An arginine on a helix is the most distinctive feature of this site: a long, positively charged side chain that several residues of the binder reach at once. It belongs to shikimate kinase from Leptospiraceae, an enzyme of the pathway that makes aromatic amino acids. The binder is a small protein of 68 residues. Everything said here about structures and outcomes comes from a computer model's prediction, and none of it has been measured in an experiment.

Target, shikimate kinase: MSGTKTIALIGGRGAGKSKISRKLGKRLGRLVLSTDALIGYEAGGLTTASIVEREGWQGFRDREYNILARCATMPGIVLDCGGGMPVDLSDNGEEIFSERKAQLLREHTFVIYIKRNMDWLLSRGLADANRPGLSADYRALLERRLPWYERLADTVLEMDNLSVPQGVEWIVTRLANRA

Starting binder, the first parent sequence: MRDFLNLIVKDDIDDEEVTFFARPDPDDPDYVRITVYFKGEYYTFRVRSKGRSMKEVFREAKAKFLKL

Predicted complex (target, then binder):
Amino acid sequence: MSGTKTIALIGGRGAGKSKISRKLGKRLGRLVLSTDALIGYEAGGLTTASIVEREGWQGFRDREYNILARCATMPGIVLDCGGGMPVDLSDNGEEIFSERKAQLLREHTFVIYIKRNMDWLLSRGLADANRPGLSADYRALLERRLPWYERLADTVLEMDNLSVPQGVEWIVTRLANRA
Amino acid sequence: MRDFLNLIVKDDIDDEEVTFFARPDPDDPDYVRITVYFKGEYYTFRVRSKGRSMKEVFREAKAKFLKL
Repeated sequence: MSGTKTIALIGGRGAGKSKISRKLGKRLGRLVLSTDALIGYEAGGLTTASIVEREGWQGFRDREYNILARCATMPGIVLDCGGGMPVDLSDNGEEIFSERKAQLLREHTFVIYIKRNMDWLLSRGLADANRPGLSADYRALLERRLPWYERLADTVLEMDNLSVPQGVEWIVTRLANRA
Repeated sequence: MRDFLNLIVKDDIDDEEVTFFARPDPDDPDYVRITVYFKGEYYTFRVRSKGRSMKEVFREAKAKFLKL
């Protein structure tokens, strides 16, 4: 019984996951869900910042885990994962690799890391956040997280020098070769 | 049916993002209420969900929206 295993897209903010996920879903005839959108919707329409203000980052990571648990077992979807998907918190609030989310992804999904170079992520991620002057903090965050995306990934799509349609076709070809 | 409790589906129409929000219809358990957000505007209608998969419901929701 060949499953219609959920495809999970991971990577840094600005990597192009949202557009790639939608086009991939269309190409494969699959629904596309966004973990960050679902977290906010289930929290009553709250933004990430509002959730963090009320519940701390620990509360957001717990909501993220619960959404992943719900979505990862859905048959035949494309899951656009938030940039913090590999992230959990230590007892003192520092970012660590999330063993619990990694377990769900490994057991239920095929994980594709949508990879961009650091300069791309710094420029696109800061522009999207509309927070100029914070590049040093964001660079440190990316340096911490990028190895975790590699660790989670079943395969890596190098988007440098590819268009979105080319990236989608790369994914489709990769999935067909695994079948 | 708990299959449609607060789902959000992302899609494209002509390379523009469209978002489908689904929740149970408050008046009829055989339906879900669909809100579509597209190009800054919201549209609302119902889609029959009884006996249908999530994928079938959202496919019909998109088809219904495209006829508006």

The arginine is the target's Arg22. In the starting model, the binder's Asp12 and Glu17 pair with it by charge, and the binder's Lys10 lies against it. Nearby, target Ala37, Leu38 and Tyr41 form a greasy patch under the binder's Ile8, while target Leu31 and Met74 meet its helix, through Met54 and Phe58. The binder's Lys55 bonds to the backbone of target Gly29, and the backbone of its Leu5 bonds to target Arg70. Each mutant below is compared with the parent sequence of the moment, which is replaced only when a mutant is predicted to be better.

## Phe58 to Leu

Q: Does changing the binder's Phe58 to Leu make it a better binder, as predicted?

A: No, a far worse one, by the model's estimate. Phe58 sits on the binder's helix and rests against target Leu31. With Leu there, the model no longer places the binder with confidence, so no new contact can be read. Leucine is also greasy, but it is smaller and lacks the flat aromatic ring, which is probably what this spot misses. The parent sequence stays as it is.

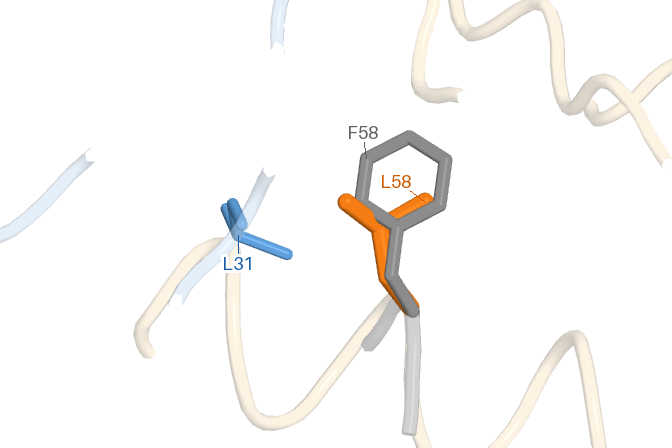
Close-up of Phe58 to Leu, with the old side chain in gray, the new one in orange and target Leu31 in blue. Throughout, dashed lines are the polar contacts of just the one model drawn; only those that persist from model to model count as bonds in the text.

## Leu7 to Asp

Q: Is predicted binding better after the binder's Leu7 becomes Asp, or not?

A: Not. It's far worse in the prediction. Leu7 lies on the first strand and only brushes target Leu38, Tyr41, Arg70 and Met74. After the change, the model finds no placement it trusts. A likely reason is that a charged side chain sits poorly where a greasy one faces mostly greasy neighbors, even if its contacts are light. The parent sequence is unchanged.

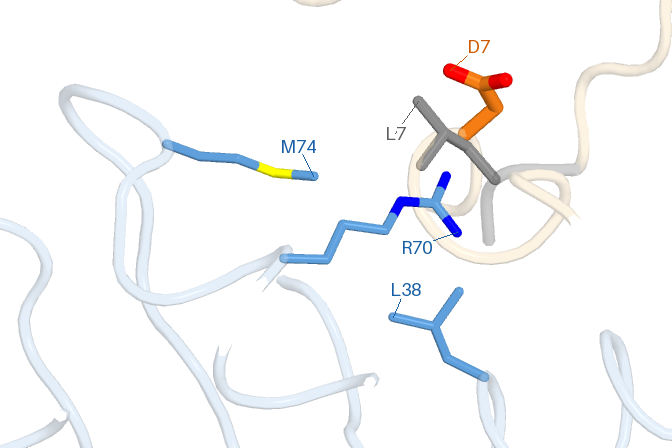
Close-up of Leu7 to Asp, laid onto the earlier design's pose, with target Leu38, Arg70 and Met74 drawn.

## Lys55 to Arg

Q: If the binder's Lys55 were changed to Arg, would you expect a stronger or a weaker binder?

A: Neither; the prediction is comparable to before. Lys55 is on the helix, and its side chain bonds to the backbone of target Gly29. Arg55 makes the same bond. Both side chains are long and positively charged, so it makes sense that one can stand in for the other. With no predicted gain, the parent sequence keeps Lys55.

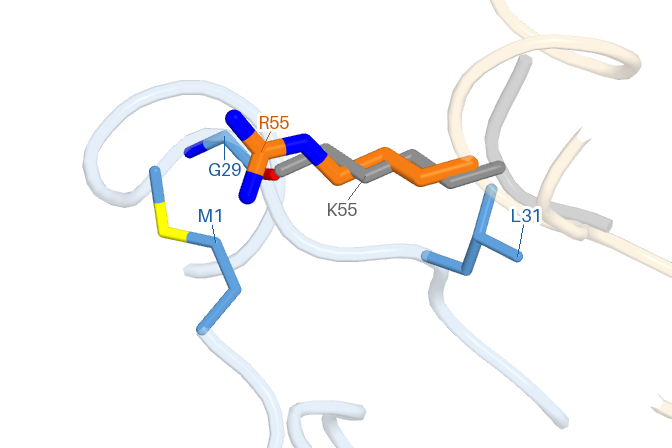
Close-up of Lys55 to Arg, with target Met1, Gly29 and Leu31 drawn.

## Leu5 to Asp

Q: Does changing the binder's Leu5 to Asp make it a better binder, as predicted?

A: Yes, it does, according to the model. Residue 5 is in the loop before the first strand, and its backbone bonds to target Arg70 both before and after the change. What differs is the side chain: a greasy one gives way to a negative one near a positive arginine, which plausibly suits it. The model also drops the salt bridge between the binder's Asp12 and target Lys23, so the gain comes despite a lost contact. The mutant becomes the parent sequence, now with Asp5.

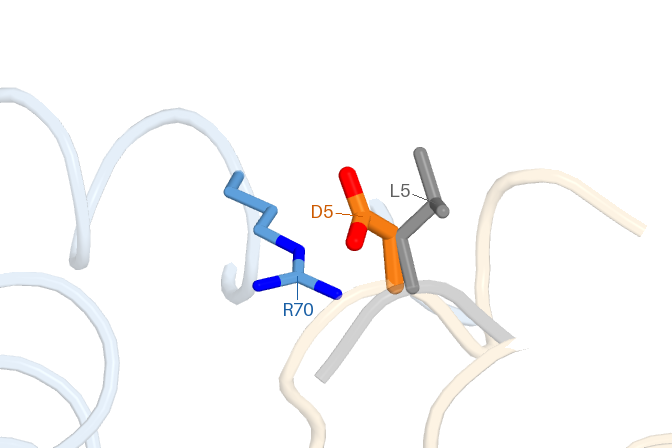
Close-up of Leu5 to Asp, with target Arg70 drawn.

## Met1 to Arg with Ala22 to Ser

Q: Is predicted binding better after the binder's Met1 becomes Arg and its Ala22 becomes Ser, or not?

A: Better, yes, in the prediction. Residue 1, at the loose start of the chain, has no steady contact with the target as Met or as Arg. Residue 22, on the second strand, goes from grazing target Tyr41 to bonding with it through the binder's backbone. That bond does not come from the serine side chain itself. Elsewhere, the binder's Leu7 loses its packing on target Leu33. The two changes arrive together, so neither can be given the credit. Both enter the parent sequence, which now carries Arg1, Asp5 and Ser22.

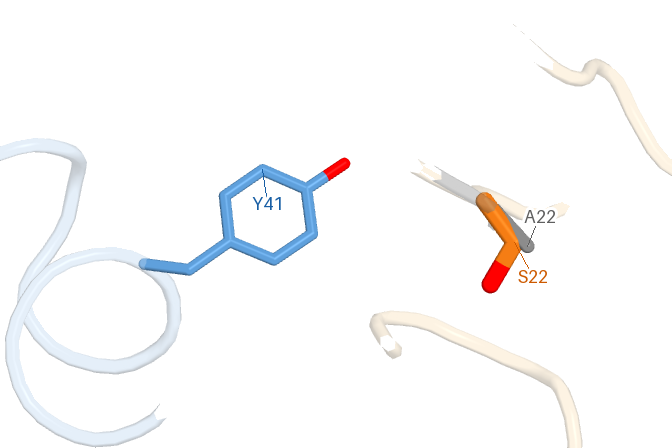
Close-up of Ala22 to Ser, with target Tyr41 drawn.

## Asp11 to Leu

Q: If the binder's Asp11 were changed to Leu, would you expect a stronger or a weaker binder?

A: Weaker, and by a wide margin in the prediction. Asp11 is on the first strand and has only a light touch on target Arg22. With Leu, the model loses confidence in where the binder sits. So slight a contact does not explain so large a drop, and the cause stays open. The parent sequence does not change.

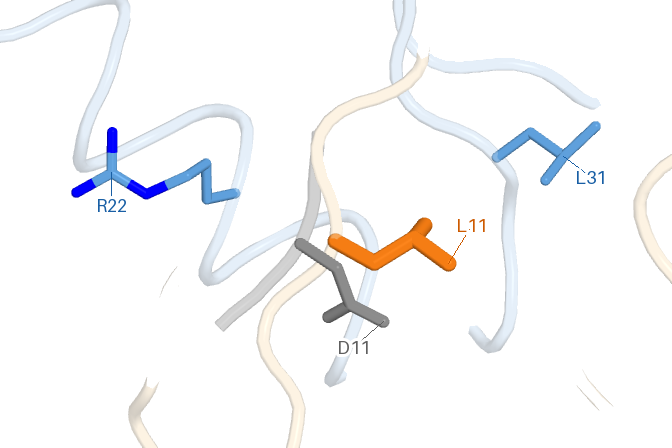
Close-up of Asp11 to Leu, with target Arg22 and Leu31 drawn.

## Asp11 to Glu

Q: Does changing the binder's Asp11 to Glu make it a better binder, as predicted?

A: No, a far worse one, the model suggests. Glu keeps the negative charge near target Arg22 and is only slightly longer, yet again no trustworthy placement emerges. Loss of charge therefore cannot be the whole story at this position, and the contacts do not supply another. The parent sequence keeps Asp11.

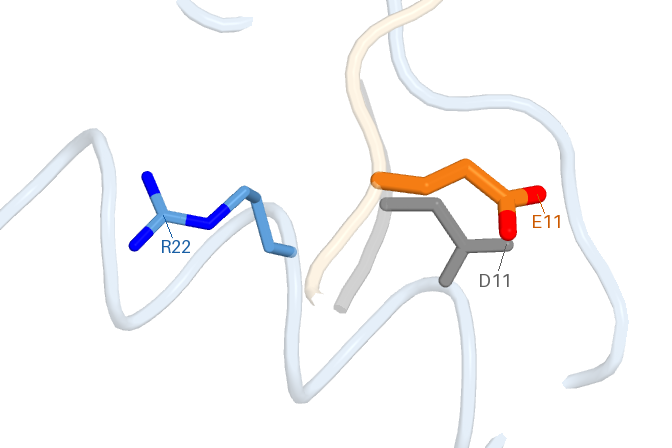
Close-up of Asp11 to Glu, with target Arg22 drawn.

## Glu17 to Arg

Q: Is predicted binding better after the binder's Glu17 becomes Arg, or not?

A: Not. It's far worse by prediction. Glu17, on the second strand, both lies against target Arg22 and forms a salt bridge with it. Arg17 would put positive charge beside positive charge, and the likely repulsion fits the model's failure to settle on a placement. The parent sequence stays put.

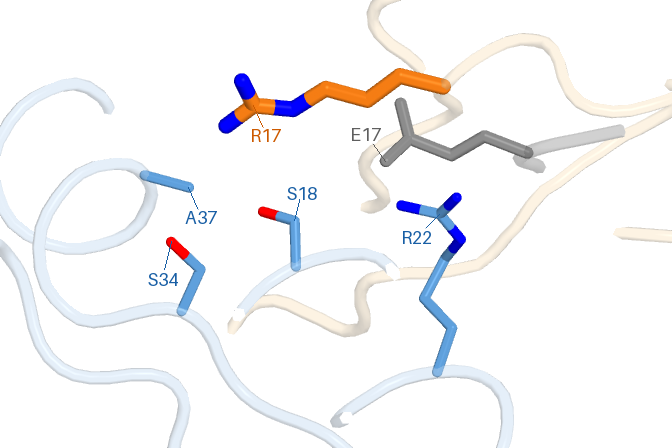
Close-up of Glu17 to Arg, with target Ser18, Arg22, Ser34 and Ala37 drawn.

## Glu17 to Asp

Q: If the binder's Glu17 were changed to Asp, would you expect a stronger or a weaker binder?

A: Weaker, again by a large predicted margin. Asp17 still forms the salt bridge with target Arg22, but no longer packs against it. Other contacts shift too. The binder's Asp12 gives up its packing and salt bridge with Arg22 and pairs with target Lys26 instead, and the backbone of the binder's Asn6 loses its bond to target Arg70. The binder's Val9 gains packing on target Leu33. Asp is shorter than Glu, so the right charge without enough length is probably not sufficient here. The parent sequence keeps Glu17.

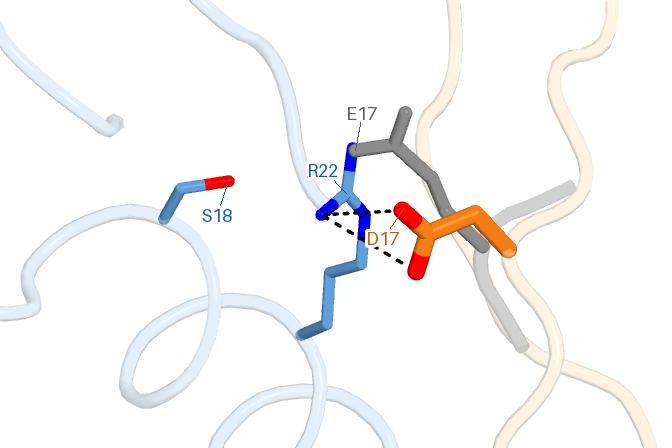
Close-up of Glu17 to Asp, with target Ser18 and Arg22 drawn.

## Asp12 to Glu

Q: Does changing the binder's Asp12 to Glu make it a better binder, as predicted?

A: No, it's no different, as far as the model can tell. Asp12, on the first strand, packs on target Arg22 and forms a salt bridge with it. Glu12 gives up the packing but pairs with both Arg22 and target Lys23, and the backbone of the binder's Asp3 gains a bond to target Arg70. Either acid can answer the positive charge, which may be why the two come out level. The parent sequence keeps Asp12.

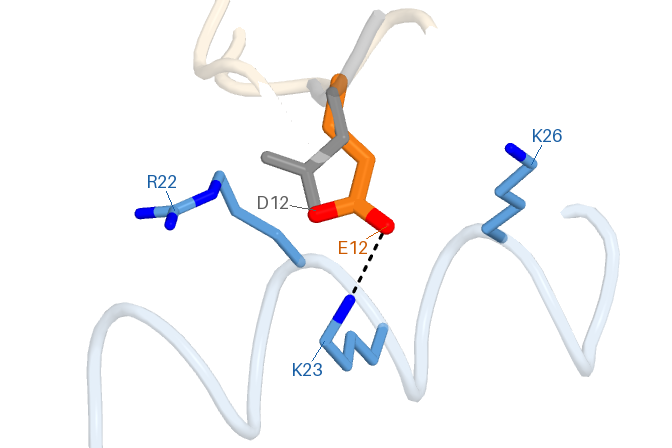
Close-up of Asp12 to Glu, with target Arg22, Lys23 and Lys26 drawn.

## Asp12 to Phe

Q: Is predicted binding better after the binder's Asp12 becomes Phe, or not?

A: Not. It's far worse in the model's view. Phe has no charge to pair with target Arg22, and the binder's placement becomes uncertain. Since Glu holds level here, the missing negative charge is a reasonable suspect. The parent sequence is not altered.

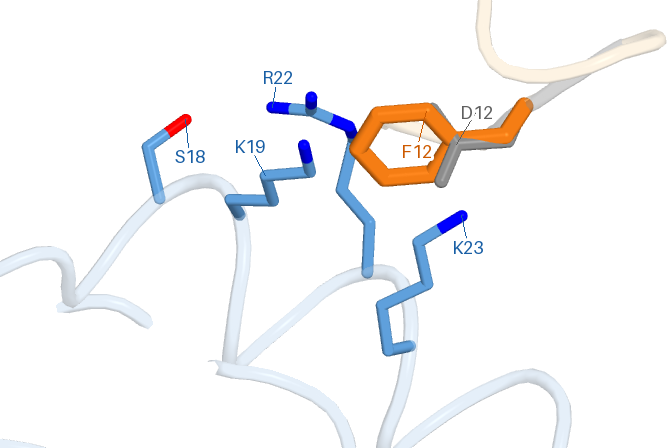
Close-up of Asp12 to Phe, laid onto the earlier design's pose, with target Ser18, Lys19, Arg22 and Lys23 drawn.

## Arg2 to Tyr

Q: If the binder's Arg2 were changed to Tyr, would you expect a stronger or a weaker binder?

A: Weaker, by prediction, though the drop is not among the large ones. Arg2 is in the opening loop and only grazes target Arg70. Tyr2 packs on target Met74 and Pro75, so it touches more of the target and still fares worse. The contacts do not explain this. The parent sequence keeps Arg2.

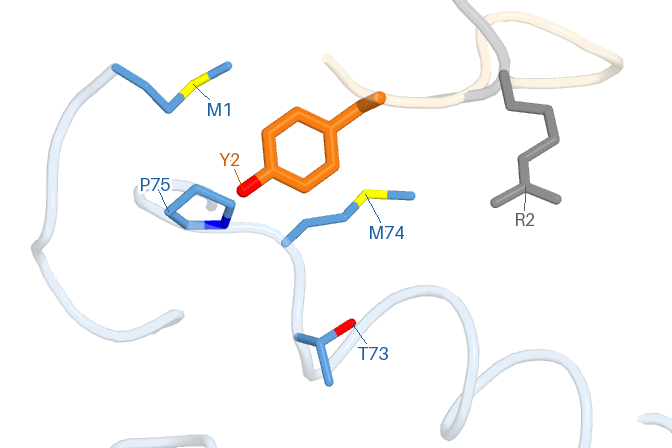
Close-up of Arg2 to Tyr, with the old binder laid onto the new pose and target Met1, Thr73, Met74 and Pro75 drawn.

## Leu7 to Ala

Q: Does changing the binder's Leu7 to Ala make it a better binder, as predicted?

A: No, a far worse one, the model indicates. In the parent sequence Leu7 lightly touches target Leu33, Leu38, Tyr41, Arg70 and Met74. Ala is still nonpolar but much smaller, and no confident placement survives. Together with the Asp result, this suggests the position needs a side chain that is both greasy and large. The parent sequence keeps Leu7.

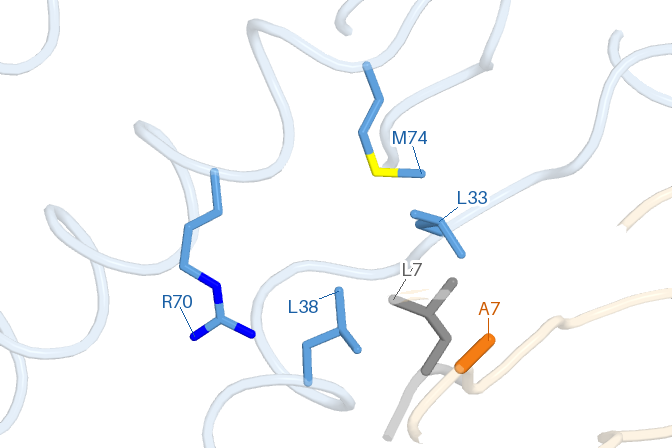
Close-up of Leu7 to Ala, with target Leu33, Leu38, Arg70 and Met74 drawn.

## Met54 to Asp with Lys55 to Glu

Q: Is predicted binding better after the binder's Met54 becomes Asp and its Lys55 becomes Glu, or not?

A: Not. It's far worse in the prediction. Both residues are on the helix. Met54 packs on target Met74, whereas Asp54 only skims Met74 and Leu31. Lys55 bonds to the backbone of target Gly29, whereas Glu55 lies against Leu31 instead. The backbones of the binder's Asp5 and Asn6 also lose their bonds to target Arg70, while its Phe4 gains packing on Arg70 and Met74, and its Leu7 on Leu33. Swapping a greasy and a positive side chain for two negative ones probably hurts, but the pair cannot be split into separate shares. The parent sequence keeps Met54 and Lys55.

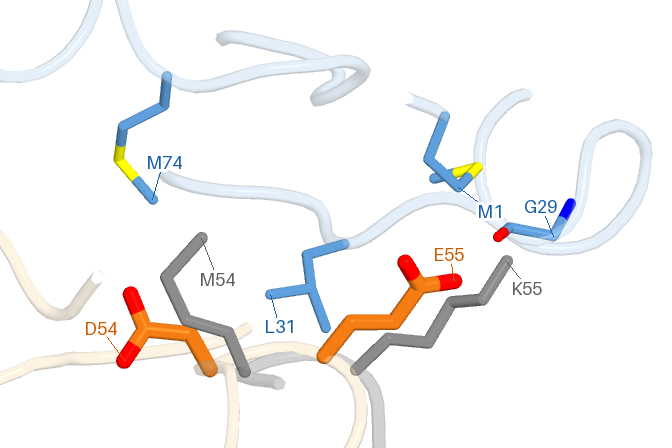
Close-up of Met54 to Asp and Lys55 to Glu, with target Met1, Gly29, Leu31 and Met74 drawn.

## Ile8 to Val

Q: If the binder's Ile8 were changed to Val, would you expect a stronger or a weaker binder?

A: Stronger, the model predicts. Residue 8, on the first strand, packs on target Ala37, Leu38 and Tyr41 with either side chain. Val is slightly smaller and just as greasy, so it plausibly suits the same patch. Around it, the binder's Lys10 gains packing on target Ser34 and its Val9 loses packing on target Leu31. Why this comes out ahead, rather than level, is not clear from the contacts. The mutant becomes the parent sequence.

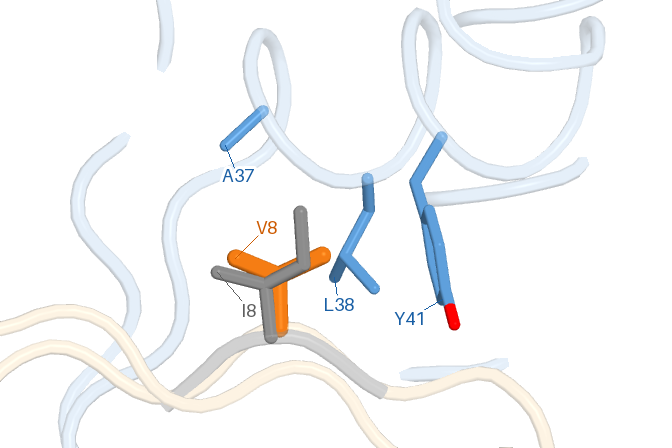
Close-up of Ile8 to Val, with target Ala37, Leu38 and Tyr41 drawn.

## The final design

The last parent sequence is the best design overall. It carries Arg1, Asp5, Val8 and Ser22, and is predicted to be far better than the starting binder.

Final binder: RRDFDNLVVKDDIDDEEVTFFSRPDPDDPDYVRITVYFKGEYYTFRVRSKGRSMKEVFREAKAKFLKL

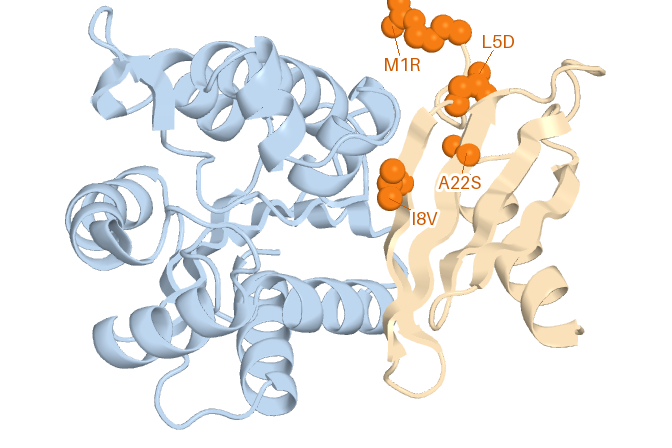
The whole final complex, with the target in pale blue, the binder in pale orange and the side chains that differ from the start as orange spheres.

## What this target wants from a binder

Q: Which positions carry the interface, and what does each need?

A: The predictions favor negative charge facing target Arg22. At binder position 12 either acid serves, while Phe does not. Position 17 favors Glu, as Asp is too short or otherwise unsuited and Arg has the wrong charge. Position 11 favors Asp over both Leu and Glu, for reasons the contacts leave open.

The greasy side favors a large nonpolar side chain at position 7 and a compact one, Val over Ile, at position 8 against Ala37, Leu38 and Tyr41. On the helix, Phe58 is favored over Leu beside Leu31, and a long positive side chain at position 55 can reach the backbone of Gly29. Acids at 54 and 55 together are best avoided, though which one does the harm is unknown.

Near Arg70, Asp is favored over Leu at position 5, and Arg over Tyr at position 2. Arg1 and Ser22 are favored only as a pair. More contact is not a safe guide by itself: Tyr2 touches more of the target, yet is predicted to be worse.